Reshaping a nanobody against a NIPSNAP domain protein

The target was a NIPSNAP domain-containing protein from Actinomycetes, possibly a single domain of it. The site combined a helical surface with neighbouring strands and a short loop.

Target sequence: MFYEIRTEHARPGRGAELARYLDETVIPLHREQGMQVVGSFTGAADTVVWIRRFEDDADRERILEAVHQDPRCAAPAAAVSALTSDPAATIRLVPTAGSALR

Starting nanobody sequence: QVQLVETGGGLVQPGGSLRLSCTASGFAIRNSDMRWVRQAPGKGLEWLSGILRSNGKTTYADSVKGRFTISRDNAKNTLYLQMNSLQPDDTAVYFCAAYVRRRPPGTPVVLDGFYWGQGTQVTVSS

Structure prediction before any mutation:
């Protein structure tokens, strides 16, 4: 199992708008397809970060394929693209022995 | 640079056919989930069809099932949408999109997301 830290780079001044859109539309749709979304955060310089947990690479691929073929996810994907300046960056992490996240 | 360019739109009479092409550069389409989407005048985006990278499985919206066929030619790096039995309400701008993942060398970071073409106009009218 692993976590993905996904950083979205909103266009200047659009960080709050992007965060609201992720919370209200994007994240709920991903959760409906079985994604474990651990949390979402705003950062400096109009960044928005959301953290996802997967059991393995097969689990990740299965969930993303379901999202990519969900008709409800096409317009939100376009909206995120319009609100961001760069592709999202993801980093894969595994909890330390002392982490409360498992 | 990742780029998608749609071609093949135009004016067609009701009942007619068109084939749209989406030529990709900067990535290999066999490695990407891809889709066709349209936007009719004054309306939101409508998902039409998708093709999965993993096994090439295709899916279709009910509104186009049986009339439209998504396909790809990995050697030409091109996605297609064959559209048959076109009706006036198929009039729209048609876009292709690809989910592209890149791992820059020497980093743990993955860059990924959907990239979109500029769109091609399809008009169905007498």
């Amino acid at each position: 199992m692993f976590y993905e830290i996904r950083t979205e780079h909103a266009r200047p001044g659009r960080g709050a708008e992007l965060a609201r859109y992720l919370d209200e539309t994007v994240i709920p749709l991903h959760r409906e397809q079985g994604m474990q979304v651990v949390g979402s955060f705003t950062g400096a310089a109009d960044t928005v970060v959301w953290i996802r947990r997967f059991e393995d690479d097969a689990d990740r691929e299965r969930i993303l394929e379901a999202v990519h073929q969900d008709p409800r996810c096409a317009a939100p994907a376009a909206a995120v693209s319009a609100l961001t300046s760069d592709p999202a960056a993801t980093i894969r992490l595994v909890p330390t022995a002392g982490s409360a996240l498992r | 640079q990742v780029q998608l360019v749609e071609t093949g739109g135009g004016l067609v009479q009701p009942g007619g056919s068109l084939r749209l092409s989406c030529t990709a550069s900067g990535f290999a389409i066999r490695n990407s989930d891809m889709r066709w989407v349209r936007q009719a005048p004054g309306k939101g985006l409508e998902w039409l069809s998708g093709i999965l990278r993993s096994n090439g499985k295709t899916t279709y919206a009910d509104s186009v099932k049986g009339r439209f066929t998504i396909s790809r030619d990995n050697a030409k790096n091109t996605l297609y949408l064959q559209m048959n039995s076109l009706q006036p309400d198929d009039t729209a701008v048609y876009f292709c999109a690809a989910y592209v993942r890149r791992r820059p060398p020497g980093t743990p970071v993955v860059l990924d997301g959907f990239y979109w073409g500029q769109g091609t106009q399809v008009t169905v009218s007498s």

All structures and outcomes here came from computer prediction, and none from experiment. Residues are numbered sequentially along each chain, not by an antibody scheme.

At the start, the binder's CDR1 and CDR2 loops faced target E61, E65, H68 and Q69, while its framework covered target P71 to S81. CDR3 ran alongside target P87 to I91 and reached target R6 and R60. Each candidate carried swaps in the binder and was compared with the reference, the best design up to that point.

The first swap was D112L, in CDR3. The aspartate formed salt bridges with target R6 and R60, and its backbone hydrogen-bonded to target R6 and A88. By the model, this candidate was less likely to bind and was dropped. Leucine kept only the backbone bond to A88, and probably suffered from having no charge to offer the arginines.

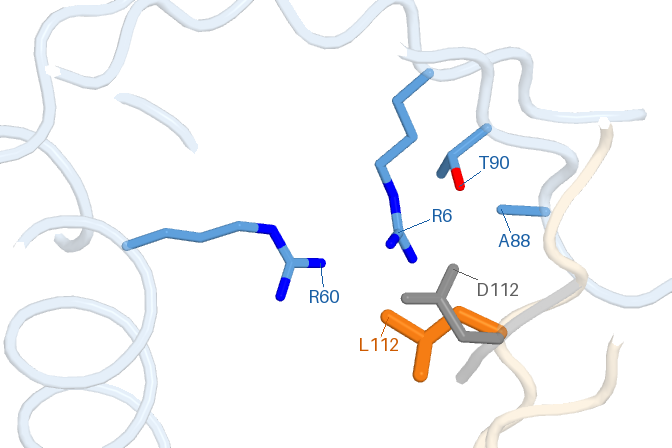
D112L beside target R6, R60, A88 and T90, with the old side chain gray, the new one orange and target residues blue. Throughout, dashed lines are the polar contacts of just the one model drawn; a bond that most other predictions lack is treated as absent in the text.

D112E lengthened the same arginine-bridging side chain by one carbon. The model rated it more likely to bind, and it became the reference. Glutamate lost the links to target R6 but held target R60 and A88, and it lay against target T90 with a new hydrogen bond. Binder R35 also gained contact with target A74. The longer reach apparently outweighed the nearness of the target's acidic E4.

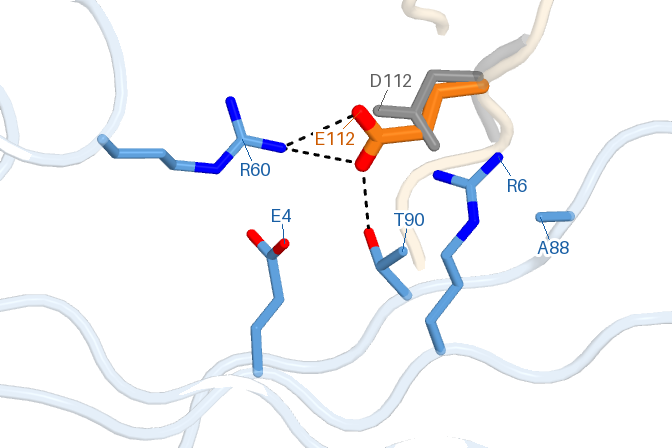
D112E with target E4, R6, R60, A88 and T90.

S54R+Y99L changed a CDR2 serine that hydrogen-bonded to target E65 and a CDR3 tyrosine that bonded to target R6 and rested on target H68. Predicted binding became far less likely, and both swaps were discarded. The new arginine formed salt bridges with target E61 and E65, but leucine hardly reached H68, and binder D33, R35 and L45 lost packing on the helical surface. The added charge pairs seemingly could not offset a looser fit.

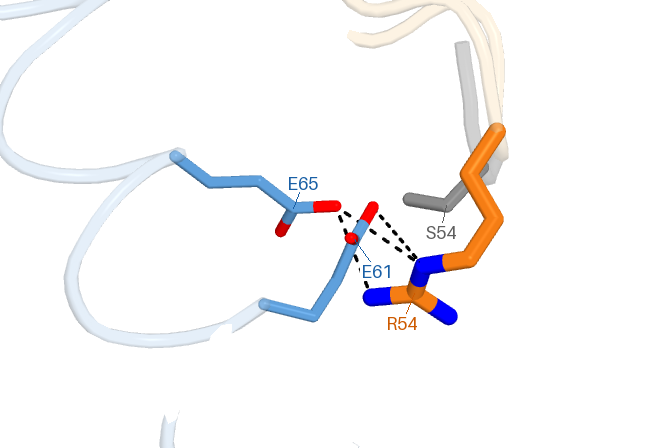
S54R with target E61 and E65.

V109F enlarged a CDR3 valine that lay against target A89 and I91. The modelled chance of binding was about the same, so valine stayed. Phenylalanine touched I91 but not A89, while binder P108 gained contact with I91, which suggested an even trade.

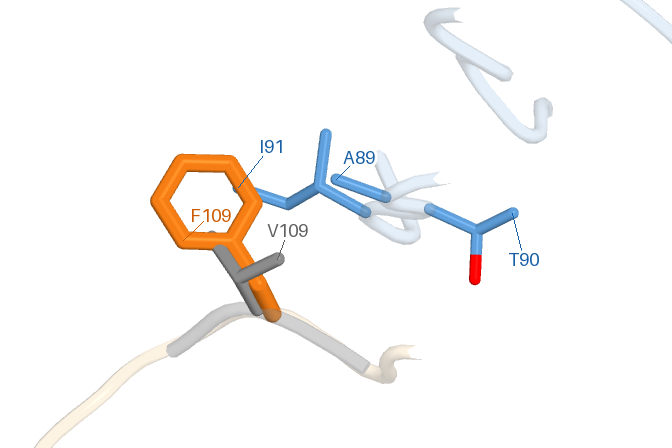
V109F with target A89, T90 and I91.

A28S+E112D altered a CDR1 alanine with no stable target contact and shortened the glutamate that met target R60, A88 and T90. This candidate was far less likely to bind, by the model, and was set aside. Serine likewise stayed clear of the target, while aspartate recovered target R6 and lost T90. The shorter acid was the likelier cause, although an indirect effect of A28S could not be excluded.

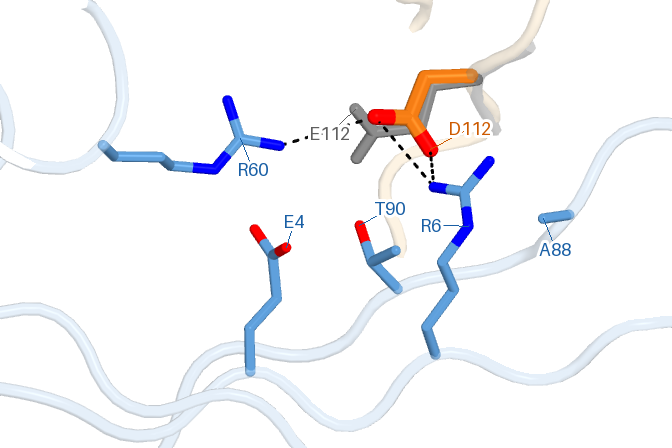
E112D with target E4, R6, R60, A88 and T90.

G106P+E112D paired the same shortening with a swap at a CDR3 glycine that had no lasting target contact. The model judged binding far less likely, and the reference held. Proline found no partner, and aspartate again exchanged target T90 for R6, while binder Y99 lost its bond to R6. The repetition suggested that the acid's length mattered, though proline might also have strained the loop.

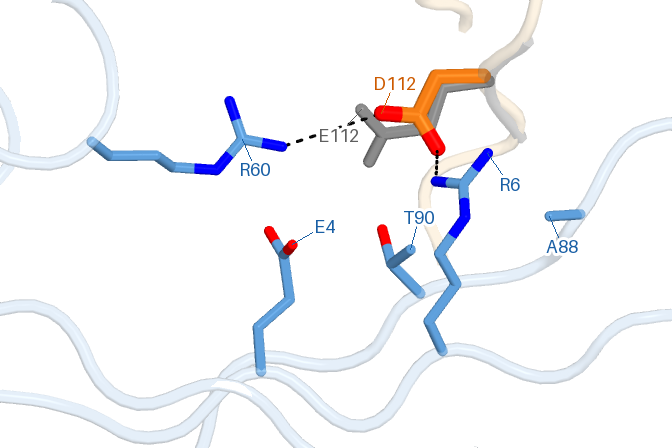
E112D among target E4, R6, R60, A88 and T90.

V109Y returned to the valine beside target A89 and I91. The candidate was about as likely to bind as the reference in the prediction, and was not adopted. Like phenylalanine, tyrosine contacted only I91, so a ring appeared to be tolerated here without adding anything.

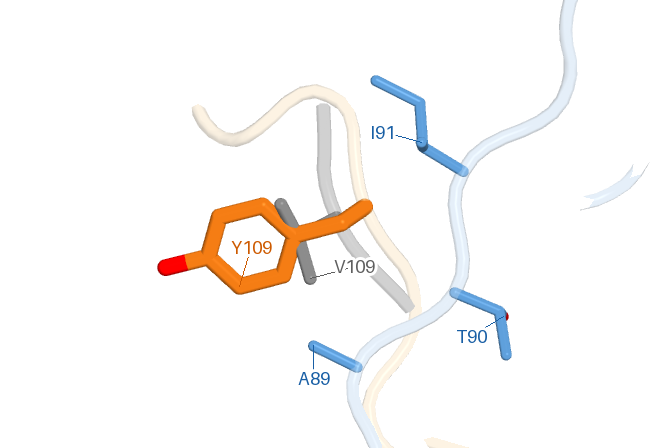
V109Y with target A89, T90 and I91.

R53P+V110G replaced a CDR2 arginine that formed a salt bridge with target E61 and a CDR3 valine whose backbone hydrogen-bonded to target T90. Binding was far less likely, by the model, and neither swap was kept. The binder could not be placed reliably on the target, so there were no contacts to explain the result. Proline might have distorted CDR2, or glycine might have made the CDR3 stretch beside the target's strand too flexible.

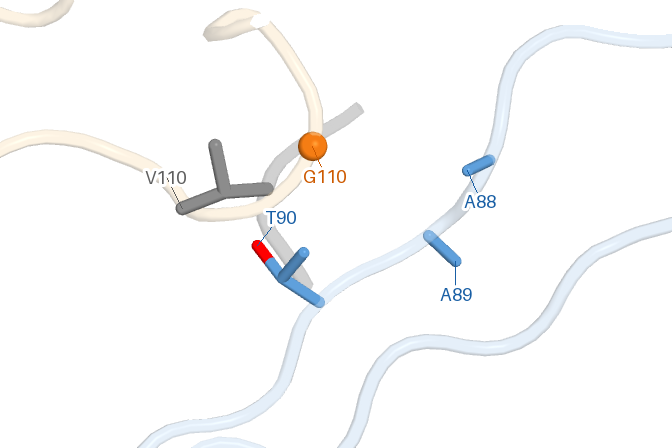
V110G with target A88, A89 and T90.

T59Y replaced a CDR2 threonine that both touched and hydrogen-bonded to target Q69. The computed likelihood of binding hardly moved, and threonine remained. Tyrosine kept the contact without the bond, and binder W47 took over from binder L52 against Q69. That hydrogen bond therefore seemed dispensable.

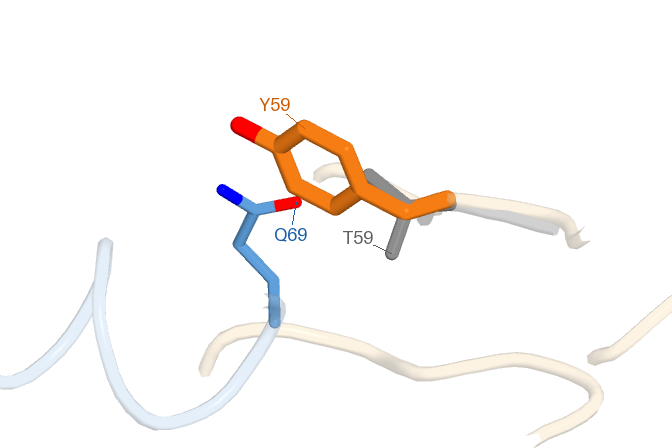
T59Y with target Q69.

G113S added a side chain to a CDR3 glycine that only grazed target R6. The model saw no real change in the chance of binding, so the reference stood. Serine met target P87, and the backbone of binder E112 bonded to R6. There was evidently room for a side chain, but these contacts brought no clear benefit.

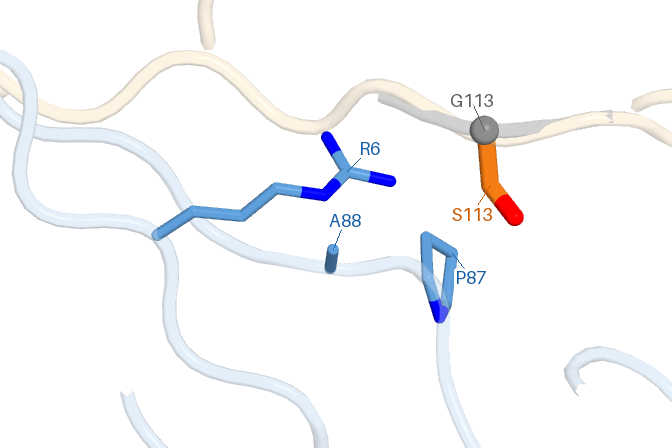
G113S with target R6, P87 and A88.

Y99L, now alone, replaced the tyrosine that bonded to target R6 and leaned on target H68. It was less likely to bind, by the model, and tyrosine was retained. Leucine still touched H68 but could not bond to R6, which paired with binder E112 instead. Binder D33 and R35 again lost packing, suggesting that tyrosine supported its neighbours. The larger setback with S54R+Y99L implied that S54R had added harm in that pairing.

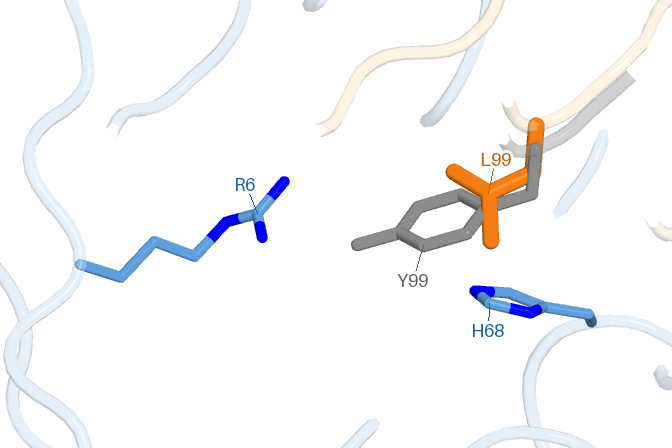
Y99L with target R6 and H68.

G113D+F114W changed adjacent CDR3 residues, the glycine near target R6 and a phenylalanine lying on target H68 and A77. Binding became more likely in the model, and this candidate, which still carried E112, became the reference. Aspartate formed a salt bridge with R6, touched target P87 and bonded to the backbone of target A88, despite the target's acidic E8 nearby. Tryptophan kept the old ring's partners, while binder E112 gained a backbone bond to R6 and lost packing on target T90. Either the new charge pair or the broader ring could have helped, as neither was tested alone.

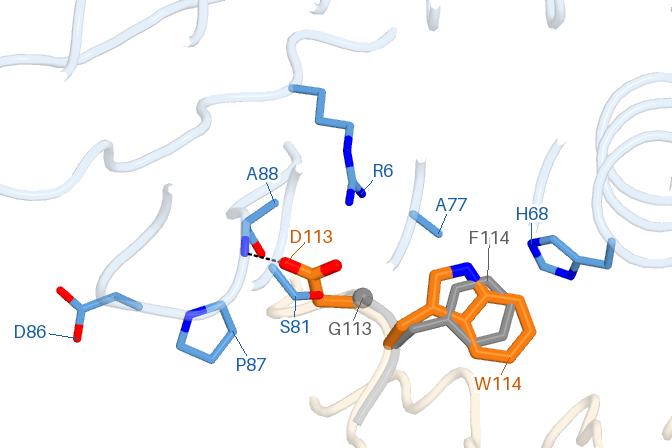
G113D+F114W with target R6, H68, A77, P87 and A88.

G50Q put a long polar side chain on a CDR2 glycine that just brushed target Q69. The model found this candidate less likely to bind, and glycine stayed. Glutamine lay against target H68 and hydrogen-bonded to its backbone. However, binder T59 lost its hold on Q69, which bonded to binder K57 instead, and binder R101 came near the similarly charged target R92. The added bulk may have shifted the interface at a cost greater than the new contacts repaid.

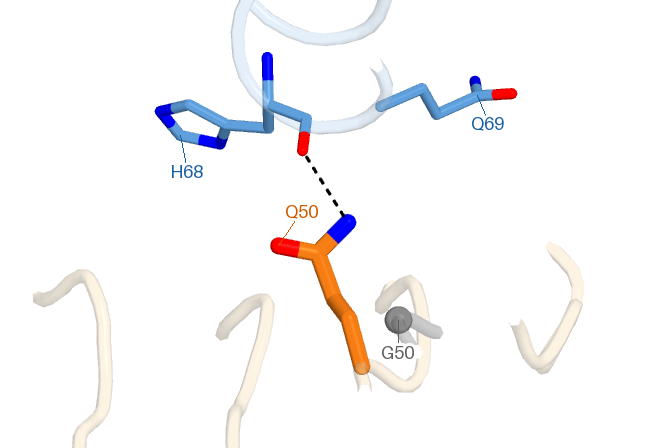
G50Q with target H68 and Q69.

D113M+W114S exchanged the aspartate that met target R6, P87 and A88 and the tryptophan on target H68 and A77. The candidate was predicted to be far less likely to bind, and the reference was unchanged. Methionine kept only P87, and serine gave up both of the ring's partners, making just a backbone hydrogen bond to target S81. Binder R35 also lost H68 and target A74. Removing the ring plausibly left a gap against the helical surface, though the lost charge could have contributed too.

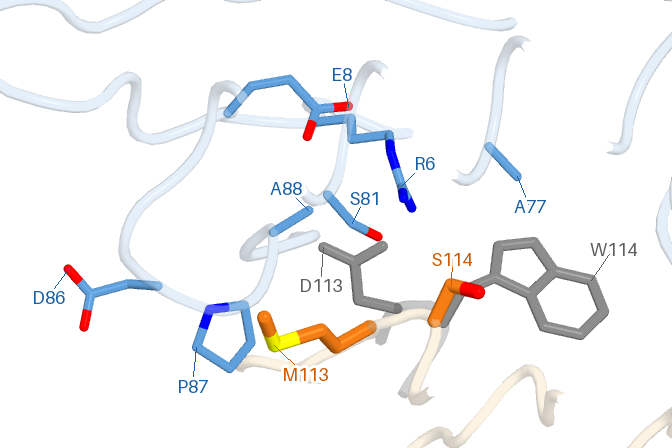
D113M+W114S with target R6, A77, S81, P87 and A88.

R35W replaced a CDR1 arginine that hydrogen-bonded to the backbone of target H68 and touched target A74. By the model, it was more likely to bind, and W35 joined E112, D113 and W114 in the new reference. Tryptophan preserved both interactions and added packing against H68 and target A77. Its ring nitrogen could still donate a hydrogen bond, while its broad, flat face probably suited this alanine-rich surface better than a flexible charged chain.

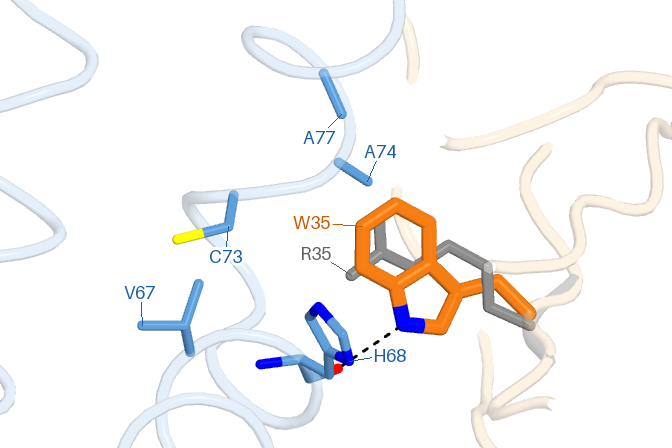
R35W with target V67, H68, C73, A74 and A77.

D33T changed a CDR1 aspartate that hydrogen-bonded to target H68. The predicted chance of binding stayed level, and aspartate was kept. Threonine made only faint contact with H68, and binder R101 moved near target R92. The hydrogen bond seemed to matter little, perhaps because binder W35, Y99 and W114 already surrounded the histidine.

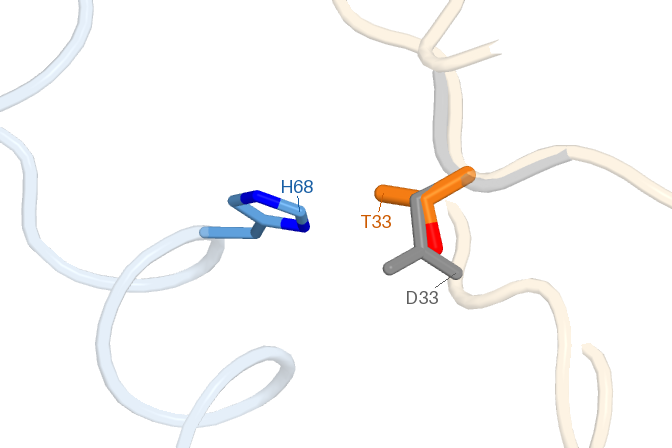
D33T with target H68.

R53K+D113S altered two salt-bridging residues, the CDR2 arginine paired with target E61 and the CDR3 aspartate paired with target R6. The model considered the candidate about equally likely to bind, and it was not carried forward. Lysine had no consistent partner, and serine touched only target P87, which binder Y115 no longer reached. Meanwhile R6 formed a salt bridge with binder E112 and a hydrogen bond with binder Y99. These neighbours may have compensated, and the result hinted that neither original charge pair was essential.

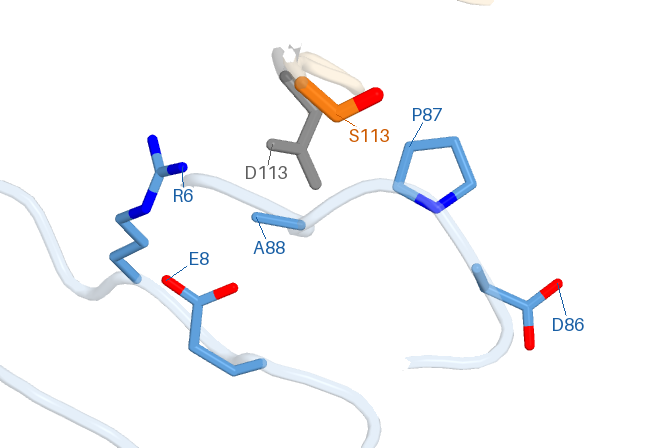
D113S with target R6, E8, D86, P87 and A88.

E112H+Y115F changed the glutamate that paired with target R60 and made backbone bonds to target R6 and A88, along with a CDR3 tyrosine resting on target P87. Modelled binding was far less likely, and both swaps were rejected. The prediction gave no dependable arrangement of the complex from which to read contacts. Loss of the negative charge seemed a likelier cause than removal of the tyrosine hydroxyl, but the two were not separated.

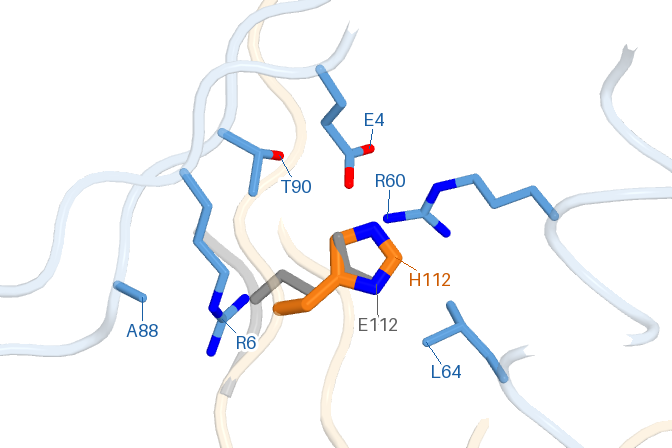
E112H laid onto the earlier design's pose, with target E4, R6, R60, L64, A88 and T90.

E112R reversed the charge of the same glutamate beside target R6 and R60. This candidate was far less likely to bind, by the model, and glutamate remained. Its position on the target was too uncertain for contacts to be assigned. A positive side chain would probably have been repelled by the two target arginines, even with the target's acidic E4 nearby.

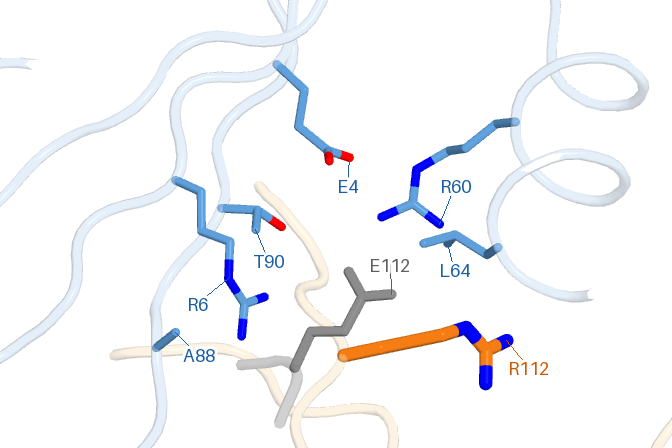
E112R laid onto the earlier design's pose, with target E4, R6, R60, L64, A88 and T90.

The best design overall was R35W+D112E+G113D+F114W. By the model, it was far more likely to bind than the starting nanobody, and its interface was predicted with confidence.

Final nanobody sequence: QVQLVETGGGLVQPGGSLRLSCTASGFAIRNSDMWWVRQAPGKGLEWLSGILRSNGKTTYADSVKGRFTISRDNAKNTLYLQMNSLQPDDTAVYFCAAYVRRRPPGTPVVLEDWYWGQGTQVTVSS

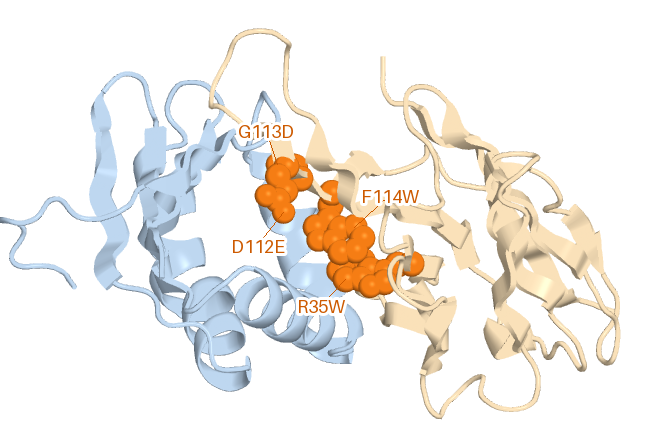
The whole final complex, with the target pale blue, the binder pale orange and the side chains that differ from the start as orange spheres.

Against this target, the predictions favored a CDR3 whose backbone paired with target A88 and T90 through binder positions 112 and 110, and which brought an acid to target R60. Glutamate was the preferred residue at binder position 112, ahead of the shorter aspartate, and every candidate with leucine, histidine or arginine there lost ground. Aspartate at binder position 113 reached target R6, although serine was tolerated alongside R53K.

On the helical surface, the predictions favored aromatic side chains around target H68, A74 and A77: tryptophan at binder position 35, tyrosine at 99 and a large ring at 114, where tryptophan was introduced only together with G113D. The binder's framework residues L45, W47 and W116 extended this contact but were never varied. The swaps tried at binder positions 33, 59 and 109 made little difference. The changes to avoid, by the model, were glutamine at 50, leucine at 99 (especially with S54R), and the pairs R53P+V110G and D113M+W114S.